# Side-chain recognition between a minibinder and a DsrE family protein

The target, a DsrE family protein: MKNILIIINDAPYGTEKAYNAMRIANQLAKDHKENIHVRLFLMADAALCAVAGQDTPEGYYNIERMLKLSVAKGAEIGVCGTCAKARGIAENKFVKGAKLSTMPELGNWIAESDQVMTF

The starting minibinder, 68 residues long: GLRLQRRGLRNINRLERISGDKEIVRELRDLFIALVEDGDFDEDSFEFLVRYARKHLPEEVAAVMAQP

Predicted structure:
């Protein structure tokens, strides 16, 4: 079992970086489920990716829905607690399975990972 | 493809009418939409929804997800 850590830094919308990170996460969970464990760590503006209640226009992608799919396929999601506090969302409802996390946990995840990708 | 997408949507709508667990059906619908948006909605996508339904709903209710 290989651990792949995907760290997202950019906001859910405004660039495609979070979108592309989620596409990669879901592709890995789809095609490599038996061999790869996916972890997502949401830092900086990417903490907003985990907030529940995202309502995007018809035909536009929805990061919350993409995260829900990742969790349903077994991915672990950590949200930077200090980043969430700085943005005023630490008390918000998150996507089920997304949990407030810490730099020590991120450090452990990095050390345990076979590959680390940053977006 | 479109035939599987239509089958999946039809069966989720059937589940919504008969299931007492509105939260699980809402999650199932969100997962369906996510799978469609992820690209090619194939047999594996459909079977994933069937497995999710069987894991979280009573078997007699979950069986609706697998209907033709």
């Amino acid at each position: 079992m290989k651990n792949i850590l995907i760290i997202i830094n950019d906001a859910p919308y405004g660039t495609e970086k979070a979108y592309n990170a989620m596409r990669i996460a879901n592709q890995l969970a789809k095609d490599h489920k038996e061999n790869i464990h996916v972890r997502l760590f949401l830092m900086a503006d990417a903490a907003l990716c985990a907030v529940a209640g995202q309502d995007t226009p018809e035909g536009y992608y929805n990061i919350e829905r993409m995260l829900k799919l990742s969790v349903a396929k077994g991915a672990e999601i950590g949200v930077c607690g200090t980043c969430a506090k700085a943005r005023g969302i630490a008390e918000n409802k998150f996507v089920k399975g997304a949990k407030l996390s810490t730099m020590p946990e991120l450090g452990n995840w990095i050390a345990e990972s076979d590959q680390v990708m940053t977006f | 493809g479109l035939r599987l997408q239509r089958r999946g949507l039809r069966n989720i709508n059937r589940l919504e009418r008969i299931s007492g667990d509105k939260e699980i059906v809402r999650e199932l619908r969100d997962l369906f939409i996510a799978l469609v948006e992820d690209g090619d909605f194939d047999e594996d996508s459909f079977e994933f929804l069937v497995r999710y339904a069987r894991k979280h709903l009573p078997e007699e209710v979950a069986a609706v997800m697998a209907q033709p």

The site centred on a helical stretch of the target, where the nonpolar L69 and A72 lay among the positively charged R65, K68 and K73. Further target lysines, K30, K33, K93 and K96, lay nearby. The binder faced this surface with its second and third helices.

All structures and changes in binding described here were predicted by computation, and none was measured. Each round compared a variant with the incumbent, the best design up to that point.

## Round 1: F48Y

F48, on binder helix 3, rested against the target's L69, A72 and K73. Its replacement by tyrosine was expected to hurt binding, and the starting design stayed. The added hydroxyl formed a hydrogen bond with the backbone of A72, and the ring still touched that residue, but it left L69 and K73. The polar contact probably did not repay the lost packing.

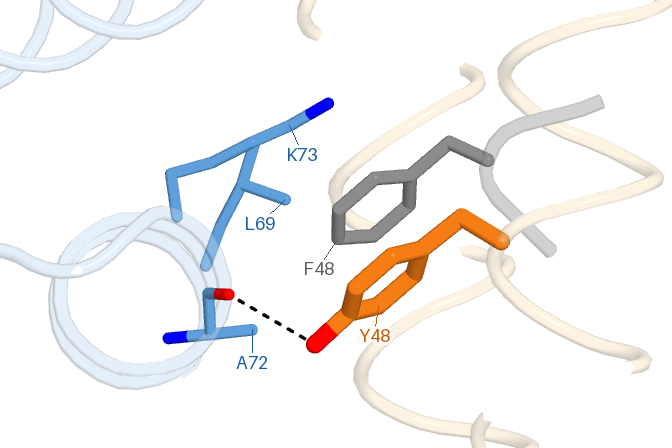
F48Y beside target L69, A72 and K73, with the old side chain in gray, the new one in orange and the target's residues in blue. Each close-up shows one of several predicted models, with close polar atoms joined by dashes; only those that persist from model to model count as bonds in the text.

## Round 2: D30Y/L31M

On binder helix 2, D30 lay against target K68 and formed a salt bridge with it, while L31 covered target L69 and A72. Changing them to tyrosine and methionine was expected to hurt severely, and the pair was rejected. The variant could not be placed reliably on the target, so its contacts were unknown. Losing an acid beside K68 was a plausible cause, though the effects of the replacements could not be separated.

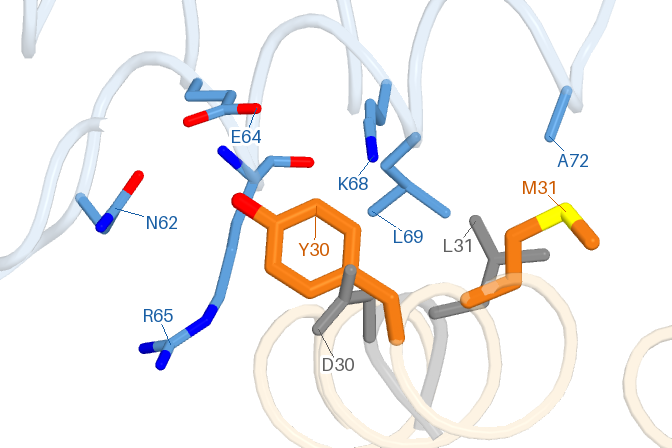
D30Y/L31M with target N62, E64, R65, K68, L69 and A72.

## Round 3: F48M

Methionine took the place of binder F48, the ring that met target L69, A72 and K73. Predicted binding hardly moved, and phenylalanine remained. M48 kept A72 and K73 but lost L69, while salt bridges appeared from binder E23 to target K93 and from binder D38 to target K73. An aromatic ring appeared to be dispensable here.

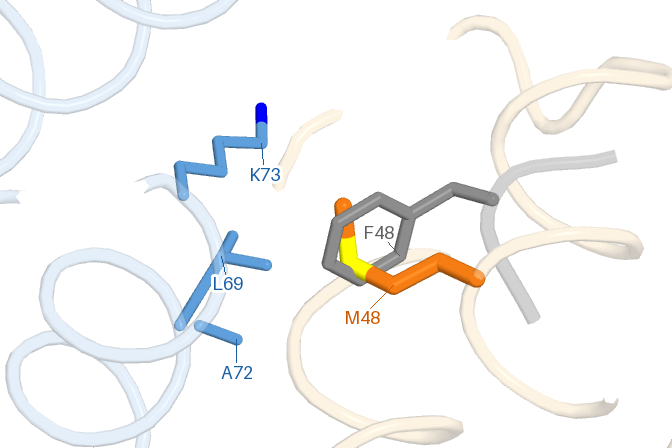
F48M with target L69, A72 and K73.

## Round 4: L31Y/D38L

Binder L31, in contact with target L69 and A72, became tyrosine, and binder D38, which only grazed target N26, became leucine. Together they were expected to make little difference, and neither was kept.

Y31 added target K68 to the old contacts, and L38 reached target R23, N26 and M66. Binder D40 gained a salt bridge to target K30, while binder E27 lost its bridge to K68. Wider packing and altered charge pairing may have offset each other.

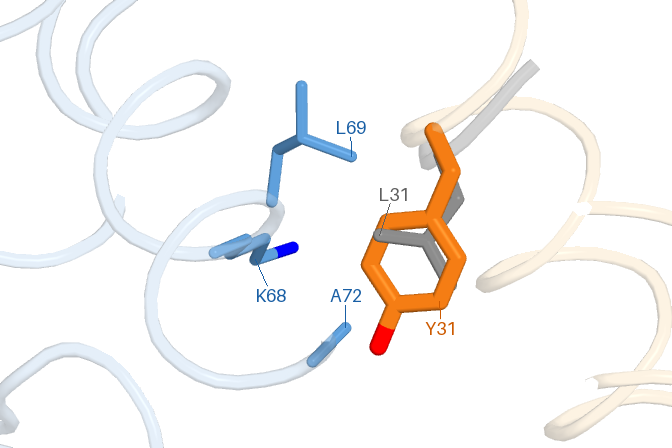
L31Y with target K68, L69 and A72.

## Round 5: L31I

The binder leucine over target L69 and A72 was exchanged for its isomer, isoleucine. This replacement was expected to help, and the variant became the incumbent. I31 itself touched only A72, but binder Y52 now settled against that alanine too. Isoleucine branches closer to the backbone and may have let the helices seat differently, although the contacts alone did not explain the gain.

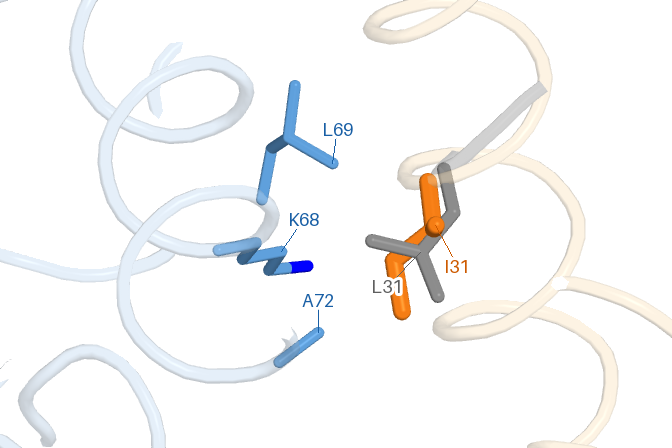
L31I with target K68, L69 and A72.

## Round 6: F48V

In the new incumbent, binder F48 leaned on target A72 and K73. Shrinking it to valine was expected to help, and V48 was carried forward with I31.

Valine kept both partners. Binder I31 gained contact with target K68, and binder D38 and D44 formed salt bridges with target K73 and K33 respectively, although binder Y52 drew back from A72. Taken with the tyrosine and methionine variants, this suggested that a compact nonpolar group suited the position, perhaps by letting neighbouring side chains approach the target.

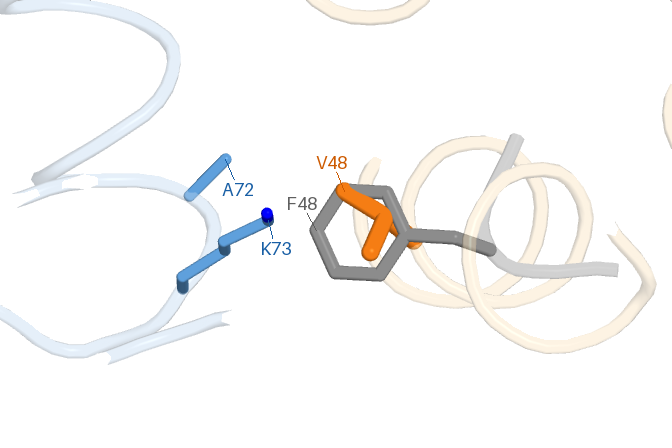
F48V with target A72 and K73.

## Round 7: Y52E

Y52, on binder helix 3, now only brushed target A72 and K96. Glutamate in its place was expected neither to help nor to hurt, so the incumbent stood. E52 touched A72, and binder R51 gained a hydrogen bond to that residue's backbone. These contacts at the margin seemed to add little overall.

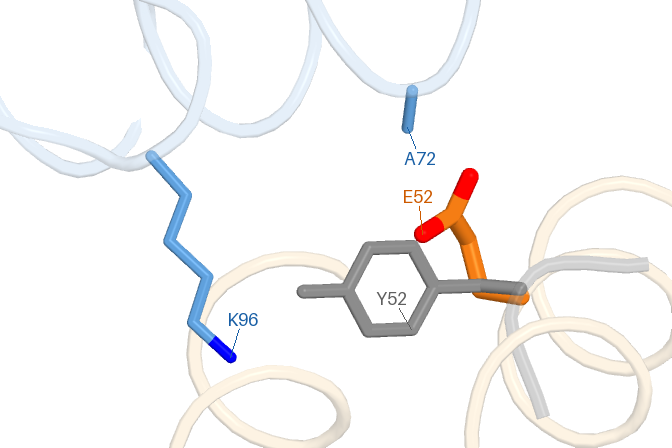
Y52E with target A72 and K96.

## Round 8: E23P

Proline replaced E23 of binder helix 2, which formed a salt bridge with target K93. The change was expected to hurt and was dropped. P23 had no lasting contact with the target, and the backbone hydrogen bond from binder G39 to target K30 disappeared. Binder D42 paired with K30 and binder Y52 returned to target A72, apparently without making up the loss. Both the missing charge and proline's lack of a backbone hydrogen-bond donor could have contributed.

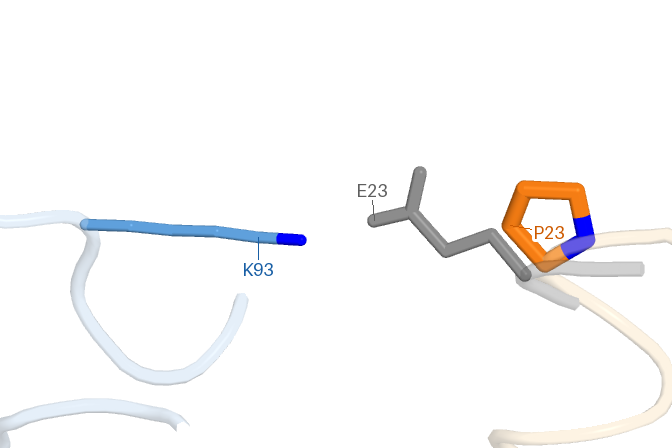
E23P with target K93.

## Round 9: D30W

Binder D30 lay against target R65 and K68, pairing its charge with the lysine. Tryptophan here was expected to hurt greatly, and aspartate was retained. The indole spread across target N62, E64, R65 and K68, but the salt bridge was gone and binder I31 lost its contact with K68. Broader coverage seemed a poor substitute for a small acid among basic side chains, a reading consistent with round 2.

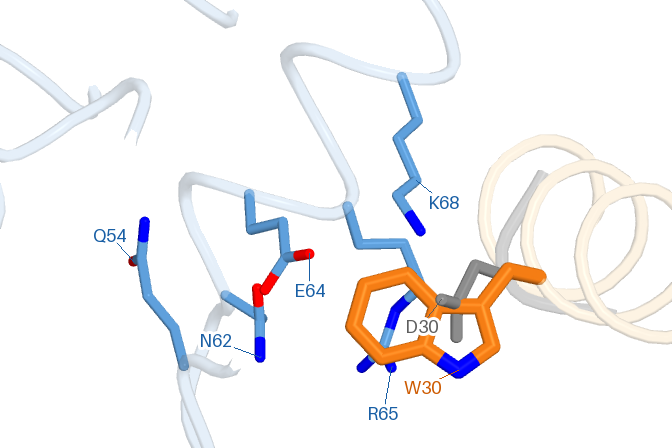
D30W with target Q54, N62, E64, R65 and K68.

## Round 10: E27R

E27, on binder helix 2, also touched target K68 and formed a salt bridge with it. Reversing its charge with arginine was expected to hurt badly, and the incumbent was unchanged. No dependable arrangement of the complex emerged. Repulsion from target K68 and nearby K96 was a reasonable explanation, but there were no contacts to check it against.

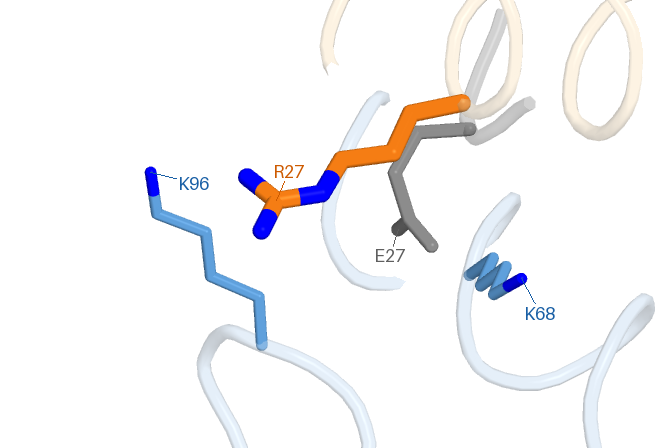
E27R with target K68 and K96.

## Round 11: E37K

Further along binder helix 2, E37 formed a salt bridge with target R65. A switch to lysine left expected binding about where it had been and was not adopted. K37 gave up the bridge and made a hydrogen bond to the backbone of target G59. Either the new bond compensated, or the old bridge had been worth little.

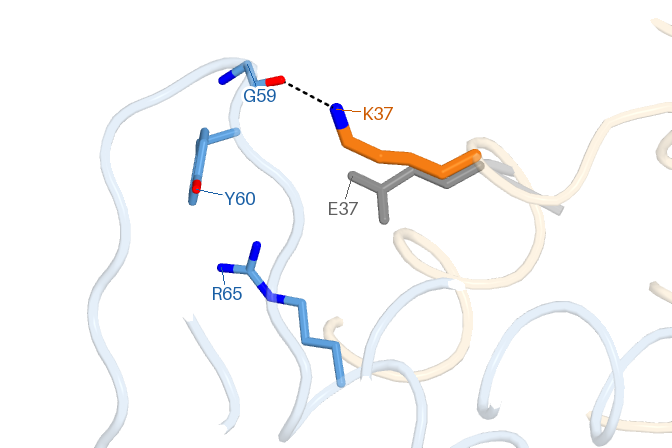
E37K with target G59, Y60 and R65.

## Round 12: E37G

Glycine removed the side chain of binder E37, the partner of target R65, altogether. No appreciable effect was expected, and glutamate stayed. G37 made no persistent contact with the target, which favored the second reading of round 11: this salt bridge probably contributed little, as is common for ion pairs exposed to water.

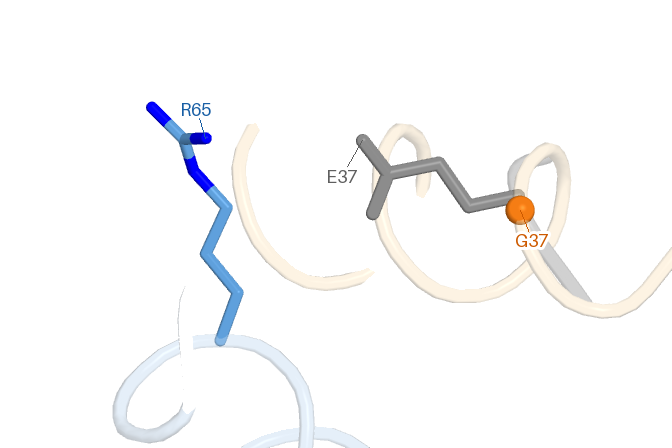
E37G with target R65.

## Round 13: R7K

R7, on binder helix 1, had no stable contact with the target and was changed to lysine. The prediction was essentially the same, so the incumbent remained. K7 likewise found no partner, and exchanging one positive side chain for another away from the interface presumably altered little.

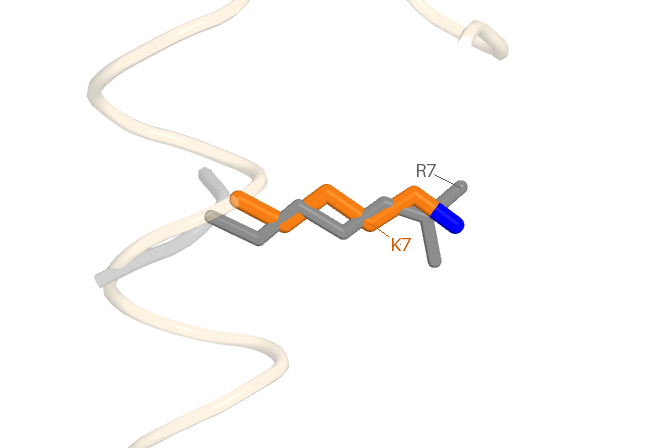
R7K, with no target residue near enough to be drawn.

## Round 14: D44Y

Tyrosine replaced D44 of binder helix 3, which was paired with target K33. It was expected to hurt and was set aside.

Y44 lay against target K30, K33 and K73 and formed a hydrogen bond with the backbone of target A29. Elsewhere, binder D42 and the backbone of binder D40 engaged K30, and binder R51 bonded to the backbone of target A72. That these additions did not suffice suggested that negative charge mattered more than packing among these lysines.

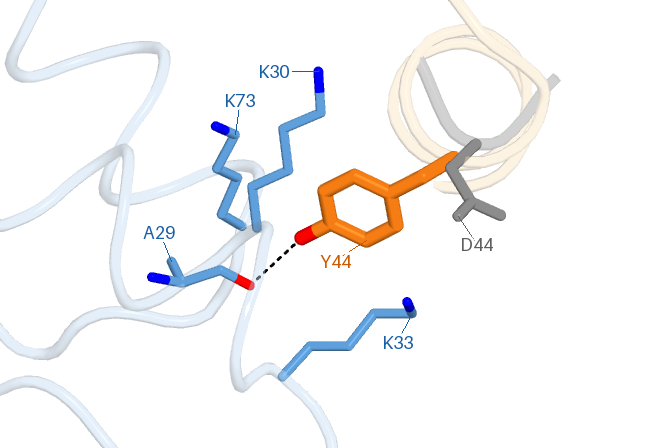
D44Y with target A29, K30, K33 and K73.

## Round 15: D38L

Binder D38 by now touched target L69 and formed a salt bridge with target K73. Leucine, introduced alone this time, was expected to hurt and was not kept. L38 met only target N26, and binder R26 came close to the like charge of target K68. Loss of the K73 bridge was the likely cost. In round 4, where leucine had been part of a neutral pair, D38 had had no such bridge to lose.

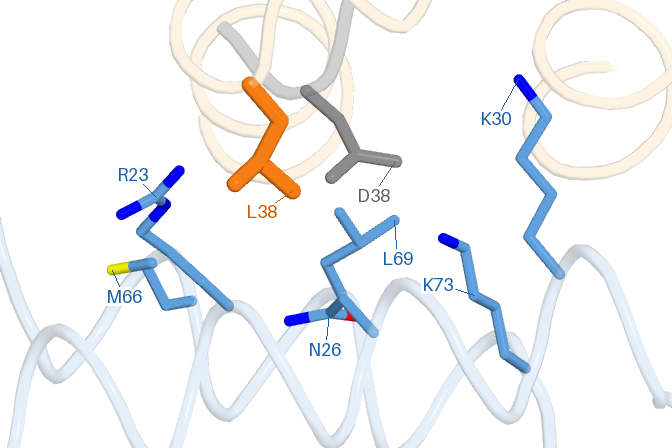
D38L with target R23, N26, K30, M66, L69 and K73.

## Round 16: D30W/A34L

Binder D30, which touched target R65 and bridged to K68, became tryptophan, while binder A34, tucked against target R65 and L69, became leucine. The combination was expected to hurt sharply and was discarded. Its position on the target was too uncertain to assign contacts. Since D30W alone had carried a large predicted penalty, little could be said of A34L except that it brought no rescue.

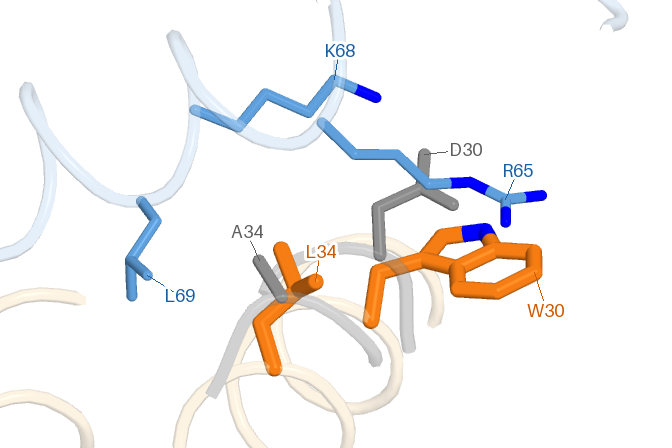
D30W/A34L with target R65, K68 and L69.

## Round 17: D38E

Glutamate lengthened binder D38, the acid that touched target L69 and paired with K73, by a methylene group. The longer side chain was expected to help, and E38 joined I31 and V48 in the incumbent.

E38 kept the K73 bridge but no longer touched L69. In the adjoining binder loop, the backbone hydrogen bond to target K30 passed from G39 to D40, and D42 gained a salt bridge to the same lysine. The extra reach may have preserved the charge pair while allowing the loop a better fit.

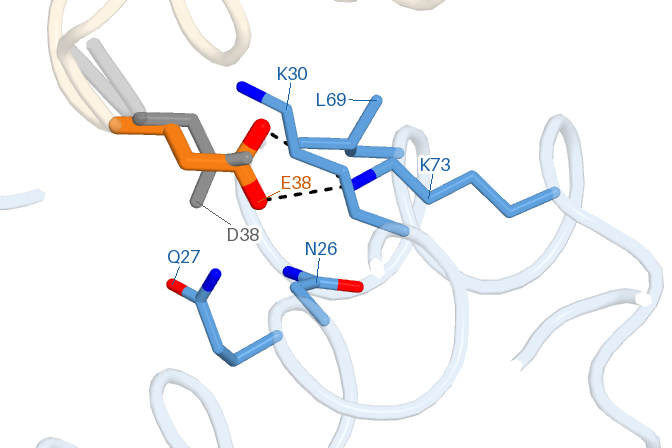
D38E with target N26, Q27, K30, L69 and K73.

## Round 18: H56R

H56, on binder helix 3, made only glancing contact with target K96. Arginine was expected to leave binding much as it was, and histidine was retained. R56 held no consistent contact with the target, suggesting that the position had little part in recognition.

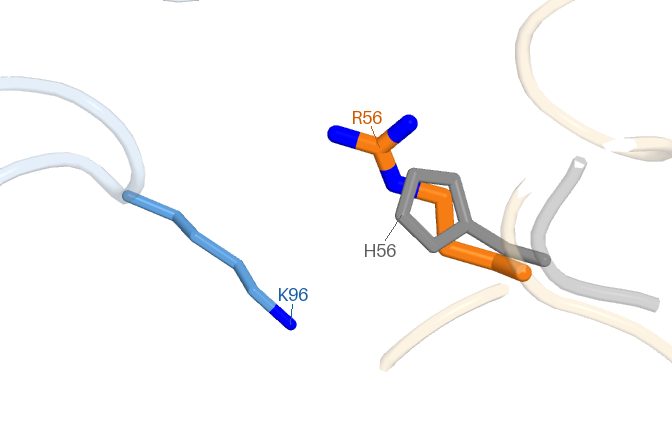
H56R with target K96.

## Round 19: E27W/H56N

Tryptophan replaced binder E27, which lay against target K68 in a salt bridge, and asparagine replaced binder H56 at the fringe of target K96. The pair was expected to help, and both replacements entered the incumbent.

W27 stretched across target K68, V71, V95 and K96, whereas N56 still scarcely reached K96. Binder I31 gained contact with target L69, and binder D30 took over from binder E37 in forming a salt bridge with target R65. The contacts pointed to W27 as the likelier contributor, since an indole can cover valines and the hydrocarbon portions of lysines, but neither replacement was tested alone. The result also suggested that the penalty in round 10 owed more to arginine than to the missing glutamate.

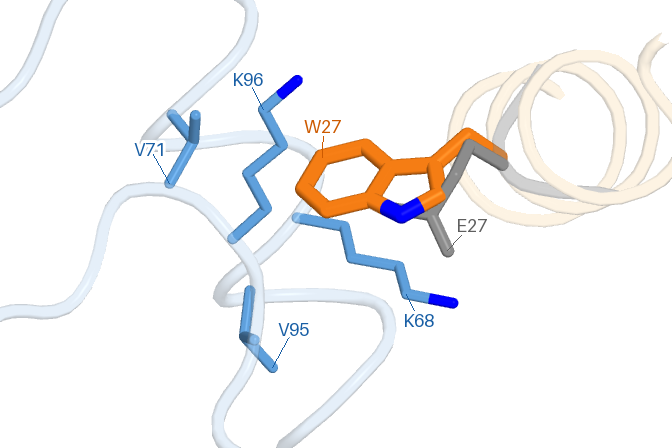
E27W with target K68, V71, V95 and K96.

## The resulting design

The highest-ranked variant carried E27W/L31I/D38E/F48V/H56N. It was predicted to bind far better than the starting design, and its interface was modelled with confidence.

Its sequence: GLRLQRRGLRNINRLERISGDKEIVRWLRDIFIALVEEGDFDEDSFEVLVRYARKNLPEEVAAVMAQP

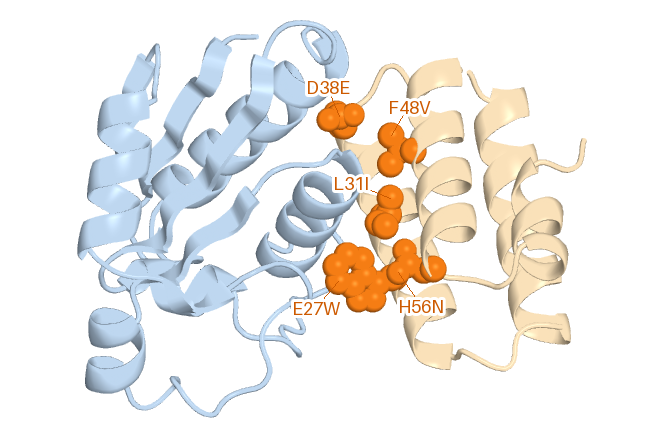
The whole final complex, with the target in pale blue, the binder in pale orange and the side chains that differ from the start as orange spheres.

## What this target wants from a binder

The predictions favored compact nonpolar side chains over target L69 and A72, with isoleucine at binder position 31 and valine at 48. Binder A34 and L35 also covered L69, and binder I33 rested on target R65, though none of these was varied alone. A large aromatic residue was accommodated at binder position 27, within reach of target V71 and V95, on the evidence of a paired replacement.

Around this core, the predictions favored acids facing the target's basic residues: binder D30 against R65 and K68, E23 against K93, D44 against K33, and glutamate in preference to aspartate at 38 against K73. The binder loop containing G39, D40 and D42 engaged target K30. Binder positions 7, 37, 52 and 56 were largely indifferent to the single replacements tried.

The binder changes they disfavored were bulky aromatics at 30, arginine at 27, proline at 23, tyrosine at 44 or 48, and leucine at 38 once that position had a salt bridge. At 30 and 44, a small, well-placed acid was predicted to serve better than a large side chain that touched more of the target.